Designing an antibody Fv against a DUF433 protein

The target is a DUF433 domain-containing protein from a Hyphomicrobiales bacterium, possibly just one domain of it. Its site combines helical surface with neighbouring loops.

Target: MRLKKPGRPAALPQIVSNPGVMGGMWVLQGTRVPADTVLAEVQAGTSEAEIHRSYPSLPPRSVEACLLWESLGRP

Starting Fv: VH: EVQLVQSGAEVKKPGESLKISCKGSGYTFTDHGIGWVRQMPGKGLEWMGVIVPLVSLTRYSPSFQGQVTISADKSISTAYLQWSSLKASDTAMYYCARGPSYLSRRDSPGYLDVWGKGTTVTVSS VL: QSVLTQPPSASGTPGQRVTISCSGSSSNIGGASVYWYQQLPGTAPKLFIYRNKNRPSGVPDRFSGSKSGTSASLAISGLRSEDEADYYCAAADSKQRVRVFGTGTKVTVL

Folding the sequences together gives this model.
Amino acid sequence: MRLKKPGRPAALPQIVSNPGVMGGMWVLQGTRVPADTVLAEVQAGTSEAEIHRSYPSLPPRSVEACLLWESLGRP
Amino acid sequence: EVQLVQSGAEVKKPGESLKISCKGSGYTFTDHGIGWVRQMPGKGLEWMGVIVPLVSLTRYSPSFQGQVTISADKSISTAYLQWSSLKASDTAMYYCARGPSYLSRRDSPGYLDVWGKGTTVTVSS
Amino acid sequence: QSVLTQPPSASGTPGQRVTISCSGSSSNIGGASVYWYQQLPGTAPKLFIYRNKNRPSGVPDRFSGSKSGTSASLAISGLRSEDEADYYCAAADSKQRVRVFGTGTKVTVL
Repeated sequence: MRLKKPGRPAALPQIVSNPGVMGGMWVLQGTRVPADTVLAEVQAGTSEAEIHRSYPSLPPRSVEACLLWESLGRP
Repeated sequence: EVQLVQSGAEVKKPGESLKISCKGSGYTFTDHGIGWVRQMPGKGLEWMGVIVPLVSLTRYSPSFQGQVTISADKSISTAYLQWSSLKASDTAMYYCARGPSYLSRRDSPGYLDVWGKGTTVTVSS
Repeated sequence: QSVLTQPPSASGTPGQRVTISCSGSSSNIGGASVYWYQQLPGTAPKLFIYRNKNRPSGVPDRFSGSKSGTSASLAISGLRSEDEADYYCAAADSKQRVRVFGTGTKVTVL
């Protein structure tokens, strides 16, 4: 039995590049966390829960957003 | 060795449902997205959407949102494209293609490096 | 719907250089890598150029790609009869979070 019921998924966060943020690196919007940092954690086998603990500024579904961003072909 | 094997040709009538498949082999299926591409007779390539099987996330081109369903069963390394009610205008070739590895480096091909041979779908009265 | 614009056809005689343009926008070619596909008649597309200018193993070095601003180009030098095919550019579009293909160019060898 789940400890909580499924709810409506949050919107996927945007991944953006602005010159004043991390030298123009692609980051989760509203954070200074690069998409590549999240993808490196996924590649290392870090769980989504552990990723969010390590990078608390990440909005919900940041791992999904980064995987989609990679799957569409990174800039 | 890396292959995407698509299901066989389909001849259907308008209003029928259809689900076609794309089975990946020779690689770790959940390391890549799977894109679907339509080509109507005599026309160009149209990107329909992608699934990220690792997290069951789909993204559709606006032209196809609500028109088809993309899904996957990662336990059998298979992606699907399906219609609830086919139209004659759905007559086309449908390709699946592999997206980049989440382990990709700059020097690897990346996007749509492996294609299935296509599934012909013919919808006629 | 966003599309990348290509000329509908291009032609040359054997040995000539043929160039295919691909025009997009800041949300796709301007901010993303460009890929090129060859489609021989009756076959699935095959990746010929990835990330603007790189060739997969097995693609002859007479195929080259380039990108400038919101446009990309595929060049075929030393044109051969086996190059007669349809060619498509493709790129991600970051605004729509989708991929888009070019309109396609039929290359004819005279």

H: and L: mark the binder's heavy and light chains, each numbered sequentially; unprefixed residues are the target's. The site centres on the helical stretch from E64 to L72. Nothing here is measured: every structure and binding effect is a model's prediction. Each mutant is made from, and compared with, the best design so far, called the working design.

1. Do H:Y102W and L:R99T weaken binding? Prediction: yes, greatly. In CDR-H3, H:Y102 packs against L67 and E70 and hydrogen-bonds to S71. In CDR-L3, L:R99 lies against L72 and hydrogen-bonds to its backbone. Tryptophan may be too bulky, or threonine too short, but the mutant cannot be placed reliably.

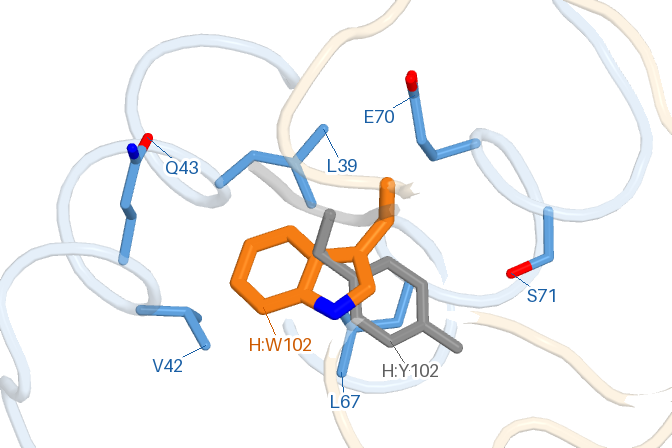
H:Y102W near Q43, L67, E70 and S71, with the old side chain gray, the new orange and target residues blue. Dashes in these pictures mark polar contacts in a single prediction; some don't hold up in repeat predictions, and the text doesn't count them.

2. How does H:L103M with L:R97E rank against the working design? Prediction: above it. At H:103, leucine touches Q43, while the longer, flexible methionine also reaches V42, perhaps adding hydrophobic packing. L:R97 hydrogen-bonds to the L12 and P13 backbone, whereas glutamate only grazes Q14 and L72, so those bonds appear dispensable. Neither edit is tested alone; both enter the working design.

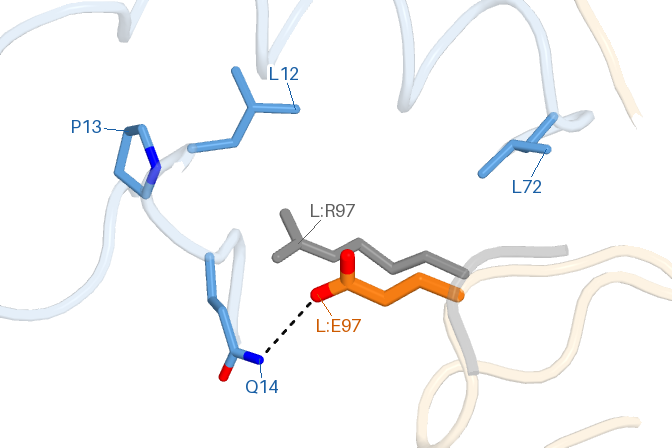
L:R97E near L12, P13, Q14 and L72.

3. Do H:L57A and H:Y102F make a better binder? Prediction: no, the two are on par. Alanine in CDR-H2 keeps E64 and L68 but loses L12. Phenylalanine keeps tyrosine's packing on L67 and E70, though not the backbone hydrogen bond H:Y102 now makes to Q43. The ring may matter more than its hydroxyl. Neither edit is kept.

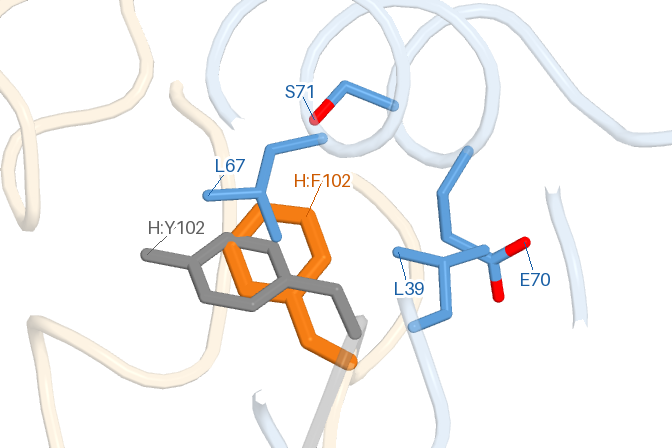
H:Y102F near L67, E70 and S71.

4. Do H:R106W, L:A32E and L:E97L damage binding? Prediction: they do; binding suffers. Tryptophan removes a like-charge pairing with R74 but finds no lasting contact of its own. L:A32 rests on P75, which glutamate merely brushes. These losses may outweigh leucine's new packing on L72 and a new salt bridge from H:R105 to D36.

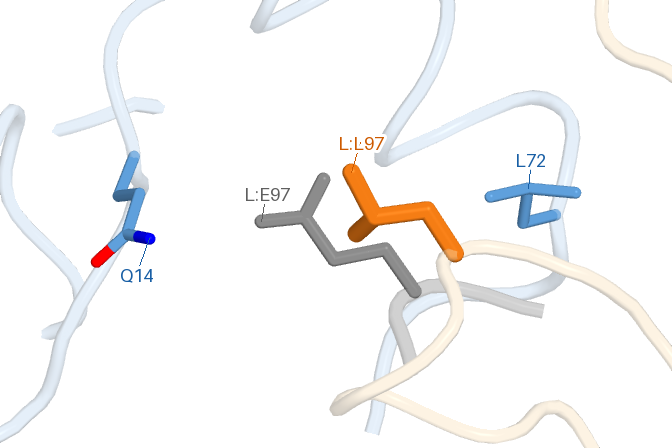
L:E97L near Q14 and L72.

5. How do L:G31R and L:K95S affect affinity? Prediction: no discernible effect. In CDR-L1, glycine hardly reaches W26 or P75, while arginine packs on W26 and hydrogen-bonds to the S17 backbone. Neither residue at L:95 holds a contact. The added contacts bring no evident gain, and the working design stays.

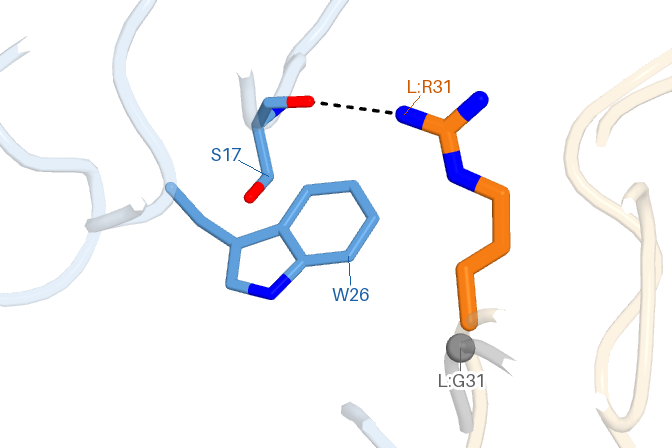
L:G31R near S17 and W26.

6. Do H:R59I and L:G31D weaken binding? Prediction: yes, they do. Isoleucine packs on L68 as arginine does, and aspartate, like glycine, only skims W26 and P75. The contacts do not explain the drop.

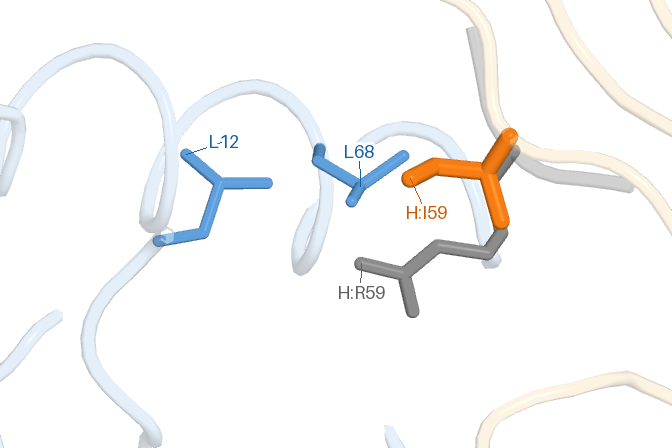
H:R59I near L12 and L68.

7. Where does H:Y102R with L:R99L rank? Prediction: below the working design. Arginine forms a salt bridge with E70 and touches S71, but gives up L67 and the Q43 hydrogen bond. Leucine loses both of L:R99's links to L72. The pose shifts, taking H:W47 off L72 and H:R59 off L68, and the salt bridge apparently cannot compensate.

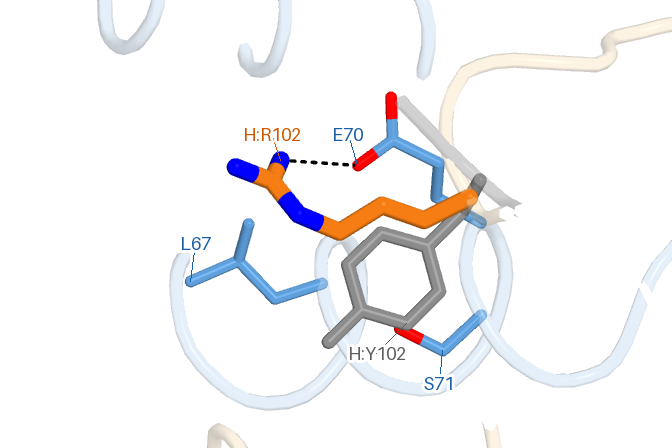
H:Y102R near L67, E70 and S71, with the old binder laid onto the new pose.

8. Do H:S101W and L:A32Y give a better binder? Prediction: no, a much poorer one. Serine sits lightly beside E70, and alanine lies against P75. Large aromatics may crowd either spot, though no trustworthy pose emerges to show it.

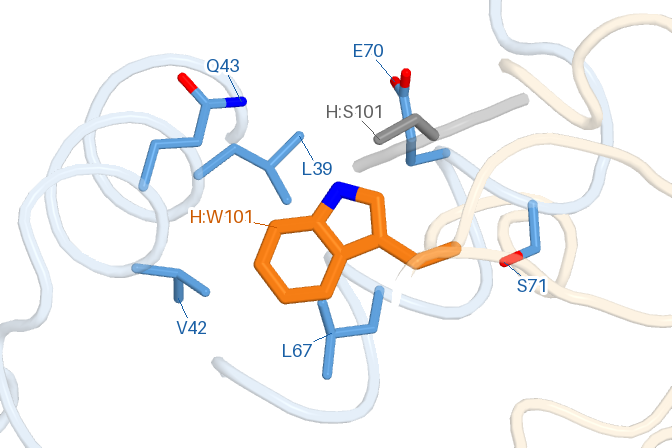
H:S101W laid onto the earlier design's pose, near Q43, L67, E70 and S71.

9. Do H:L54Y, H:M103N and L:R99M damage binding? Prediction: they do; binding suffers badly. Tyrosine packs on V42 and L67, where leucine only grazes L67. However, the shorter, polar asparagine keeps Q43 but loses V42, and methionine touches L72 without arginine's hydrogen bond. Two CDR-H3 backbone bonds to Q43 also vanish. Together these losses plausibly outweigh the added packing.

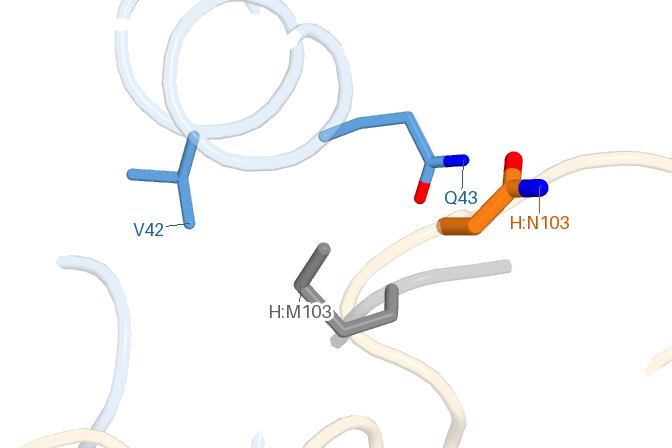
H:M103N near V42 and Q43.

10. What do H:G33P and H:L54D do to affinity? Prediction: it falls sharply. The original residues make only glancing contact with S71 and L67, respectively. Proline may strain CDR-H1, and aspartate would put charge beside hydrophobic L67, but the mutant has no dependable pose to test either idea.

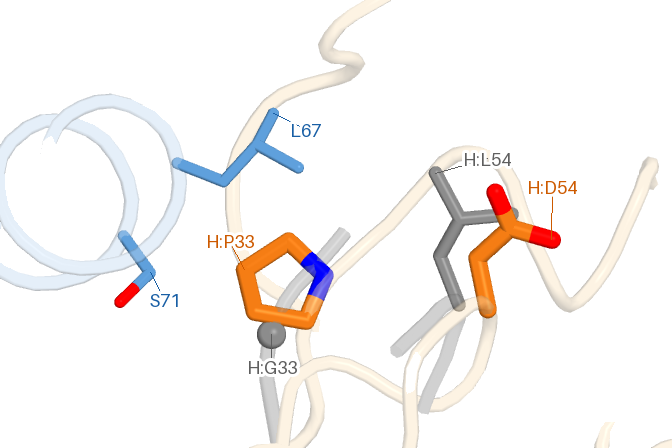
H:G33P and H:L54D near L67 and S71.

11. Do H:S101Y, H:R106Y and L:S33L weaken binding? Prediction: yes, severely. H:S101 skims E70, H:R106 lies against R74, and L:S33 brushes R74 and P75. The mutant's placement is uncertain. As in mutant 8, an aromatic at H:101 may lack room, though the other edits could be responsible.

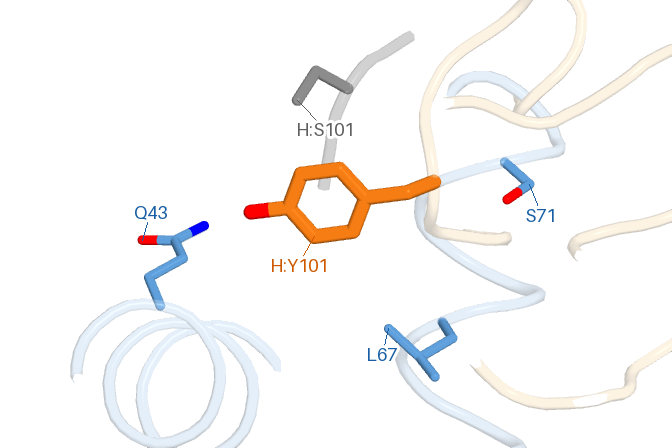
H:S101Y laid onto the earlier design's pose, near Q43, L67 and S71.

12. How does the mutant with H:R59F, H:Y102M and L:R99I rank? Prediction: far below the working design. It replaces residues that contact L68, L67, E70 and L72, and no convincing pose results. Hydrophobic character alone may not substitute for the ring's shape or arginine's hydrogen bond.

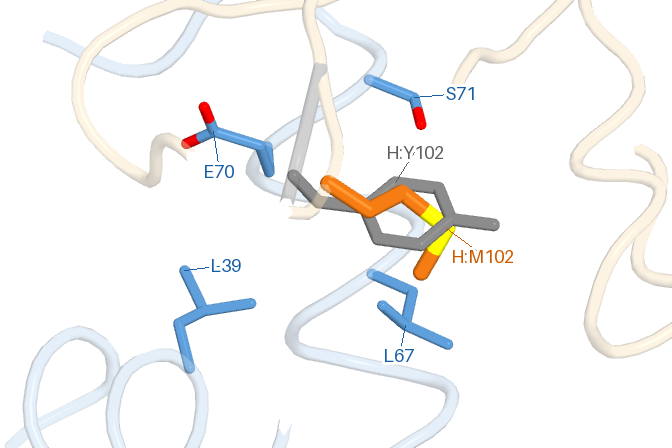
H:Y102M laid onto the earlier design's pose, near L67, E70 and S71.

13. Do L:A32N and L:V98G make a better binder? Prediction: no, a poorer one. Polar asparagine loosens the contact alanine makes with P75, whose nonpolar ring may prefer a methyl group. Glycine, like valine, scarcely meets L72, but could make CDR-L3 floppier.

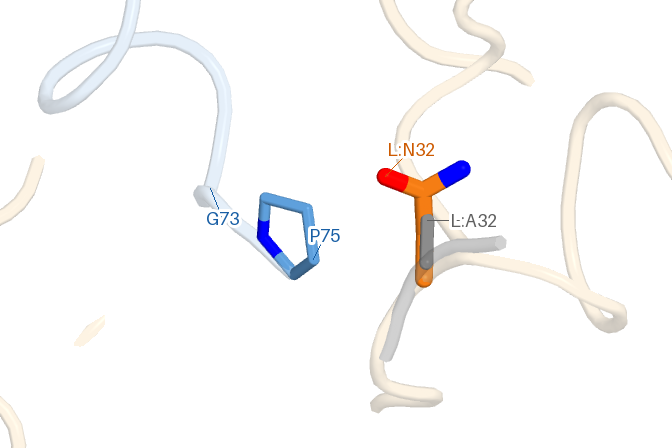
L:A32N near G73 and P75.

14. Do H:V50F, H:Y102I and L:V98P damage binding? Prediction: they do, heavily. The Fv adopts a different pose. Both valines originally graze L72; now phenylalanine meets E64, and proline meets E64 and L68. Isoleucine keeps L67 but trades E70 for V42. The new shapes probably fit the original arrangement poorly.

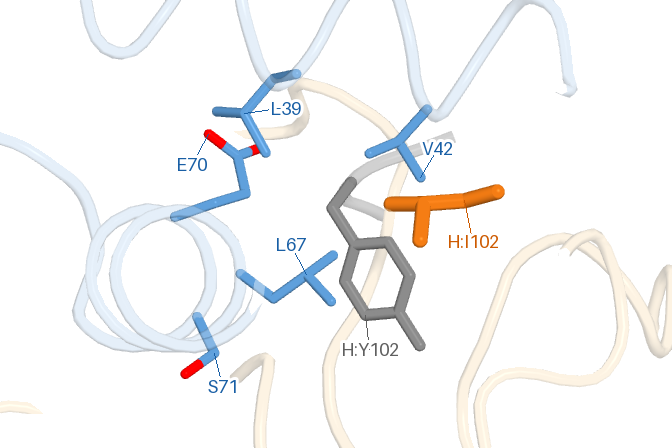
H:Y102I near V42, L67, E70 and S71.

15. How do H:Y102F, H:Y111I and L:G31R affect affinity? Prediction: it increases. Phenylalanine preserves packing on L67 and E70. H:Y111 has no persistent contact in the working design, whereas isoleucine settles against G73. Arginine packs on W26 and hydrogen-bonds to S17. H:Y102F and L:G31R each appear in earlier mutants that rank level, which hints at H:Y111I or the combination, but no edit is isolated. All three are kept.

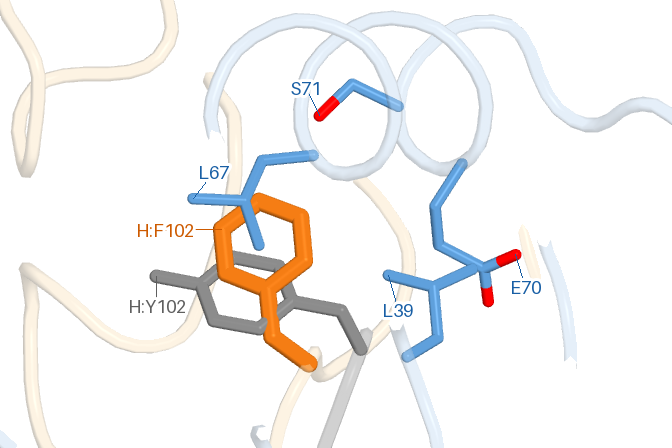
H:Y102F near L67, E70 and S71.

Mutant 15 is the best overall, carrying H:Y102F, H:L103M, H:Y111I, L:G31R and L:R97E. It is predicted to bind far better than the starting Fv, with moderate confidence in its interface.

Final Fv: VH: EVQLVQSGAEVKKPGESLKISCKGSGYTFTDHGIGWVRQMPGKGLEWMGVIVPLVSLTRYSPSFQGQVTISADKSISTAYLQWSSLKASDTAMYYCARGPSFMSRRDSPGILDVWGKGTTVTVSS VL: QSVLTQPPSASGTPGQRVTISCSGSSSNIGRASVYWYQQLPGTAPKLFIYRNKNRPSGVPDRFSGSKSGTSASLAISGLRSEDEADYYCAAADSKQEVRVFGTGTKVTVL

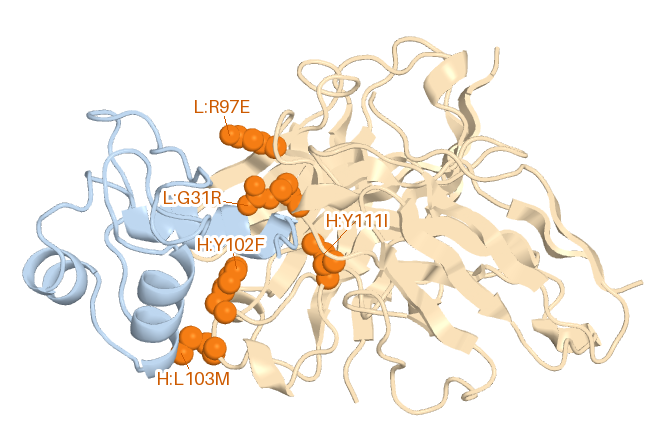
The final complex, with the target pale blue, the binder pale orange and side chains that differ from the start as orange spheres.

What does this target want? The predictions favor mostly hydrophobic coverage of the E64 to L72 helix by H:W47, H:V52, H:V55, H:L57 and H:P100, with H:R59 against L68. They favor phenylalanine or tyrosine at H:102 over L67 and E70, methionine at H:103 reaching V42 and Q43, and arginine at L:99 bonding to the L72 backbone. At the edges, the best design places isoleucine at H:111 against G73, and L:R31 and L:S94 against W26, while tolerating glutamate at L:97.

The predictions disfavor replacing H:R59 or L:R99, enlarging H:S101 or L:A32, and putting tryptophan or a nonaromatic residue at H:102. Mutants altering H:L54, H:R106 or L:V98 also fare poorly. Because every mutant combines edits, these preferences are inferences rather than single-residue verdicts.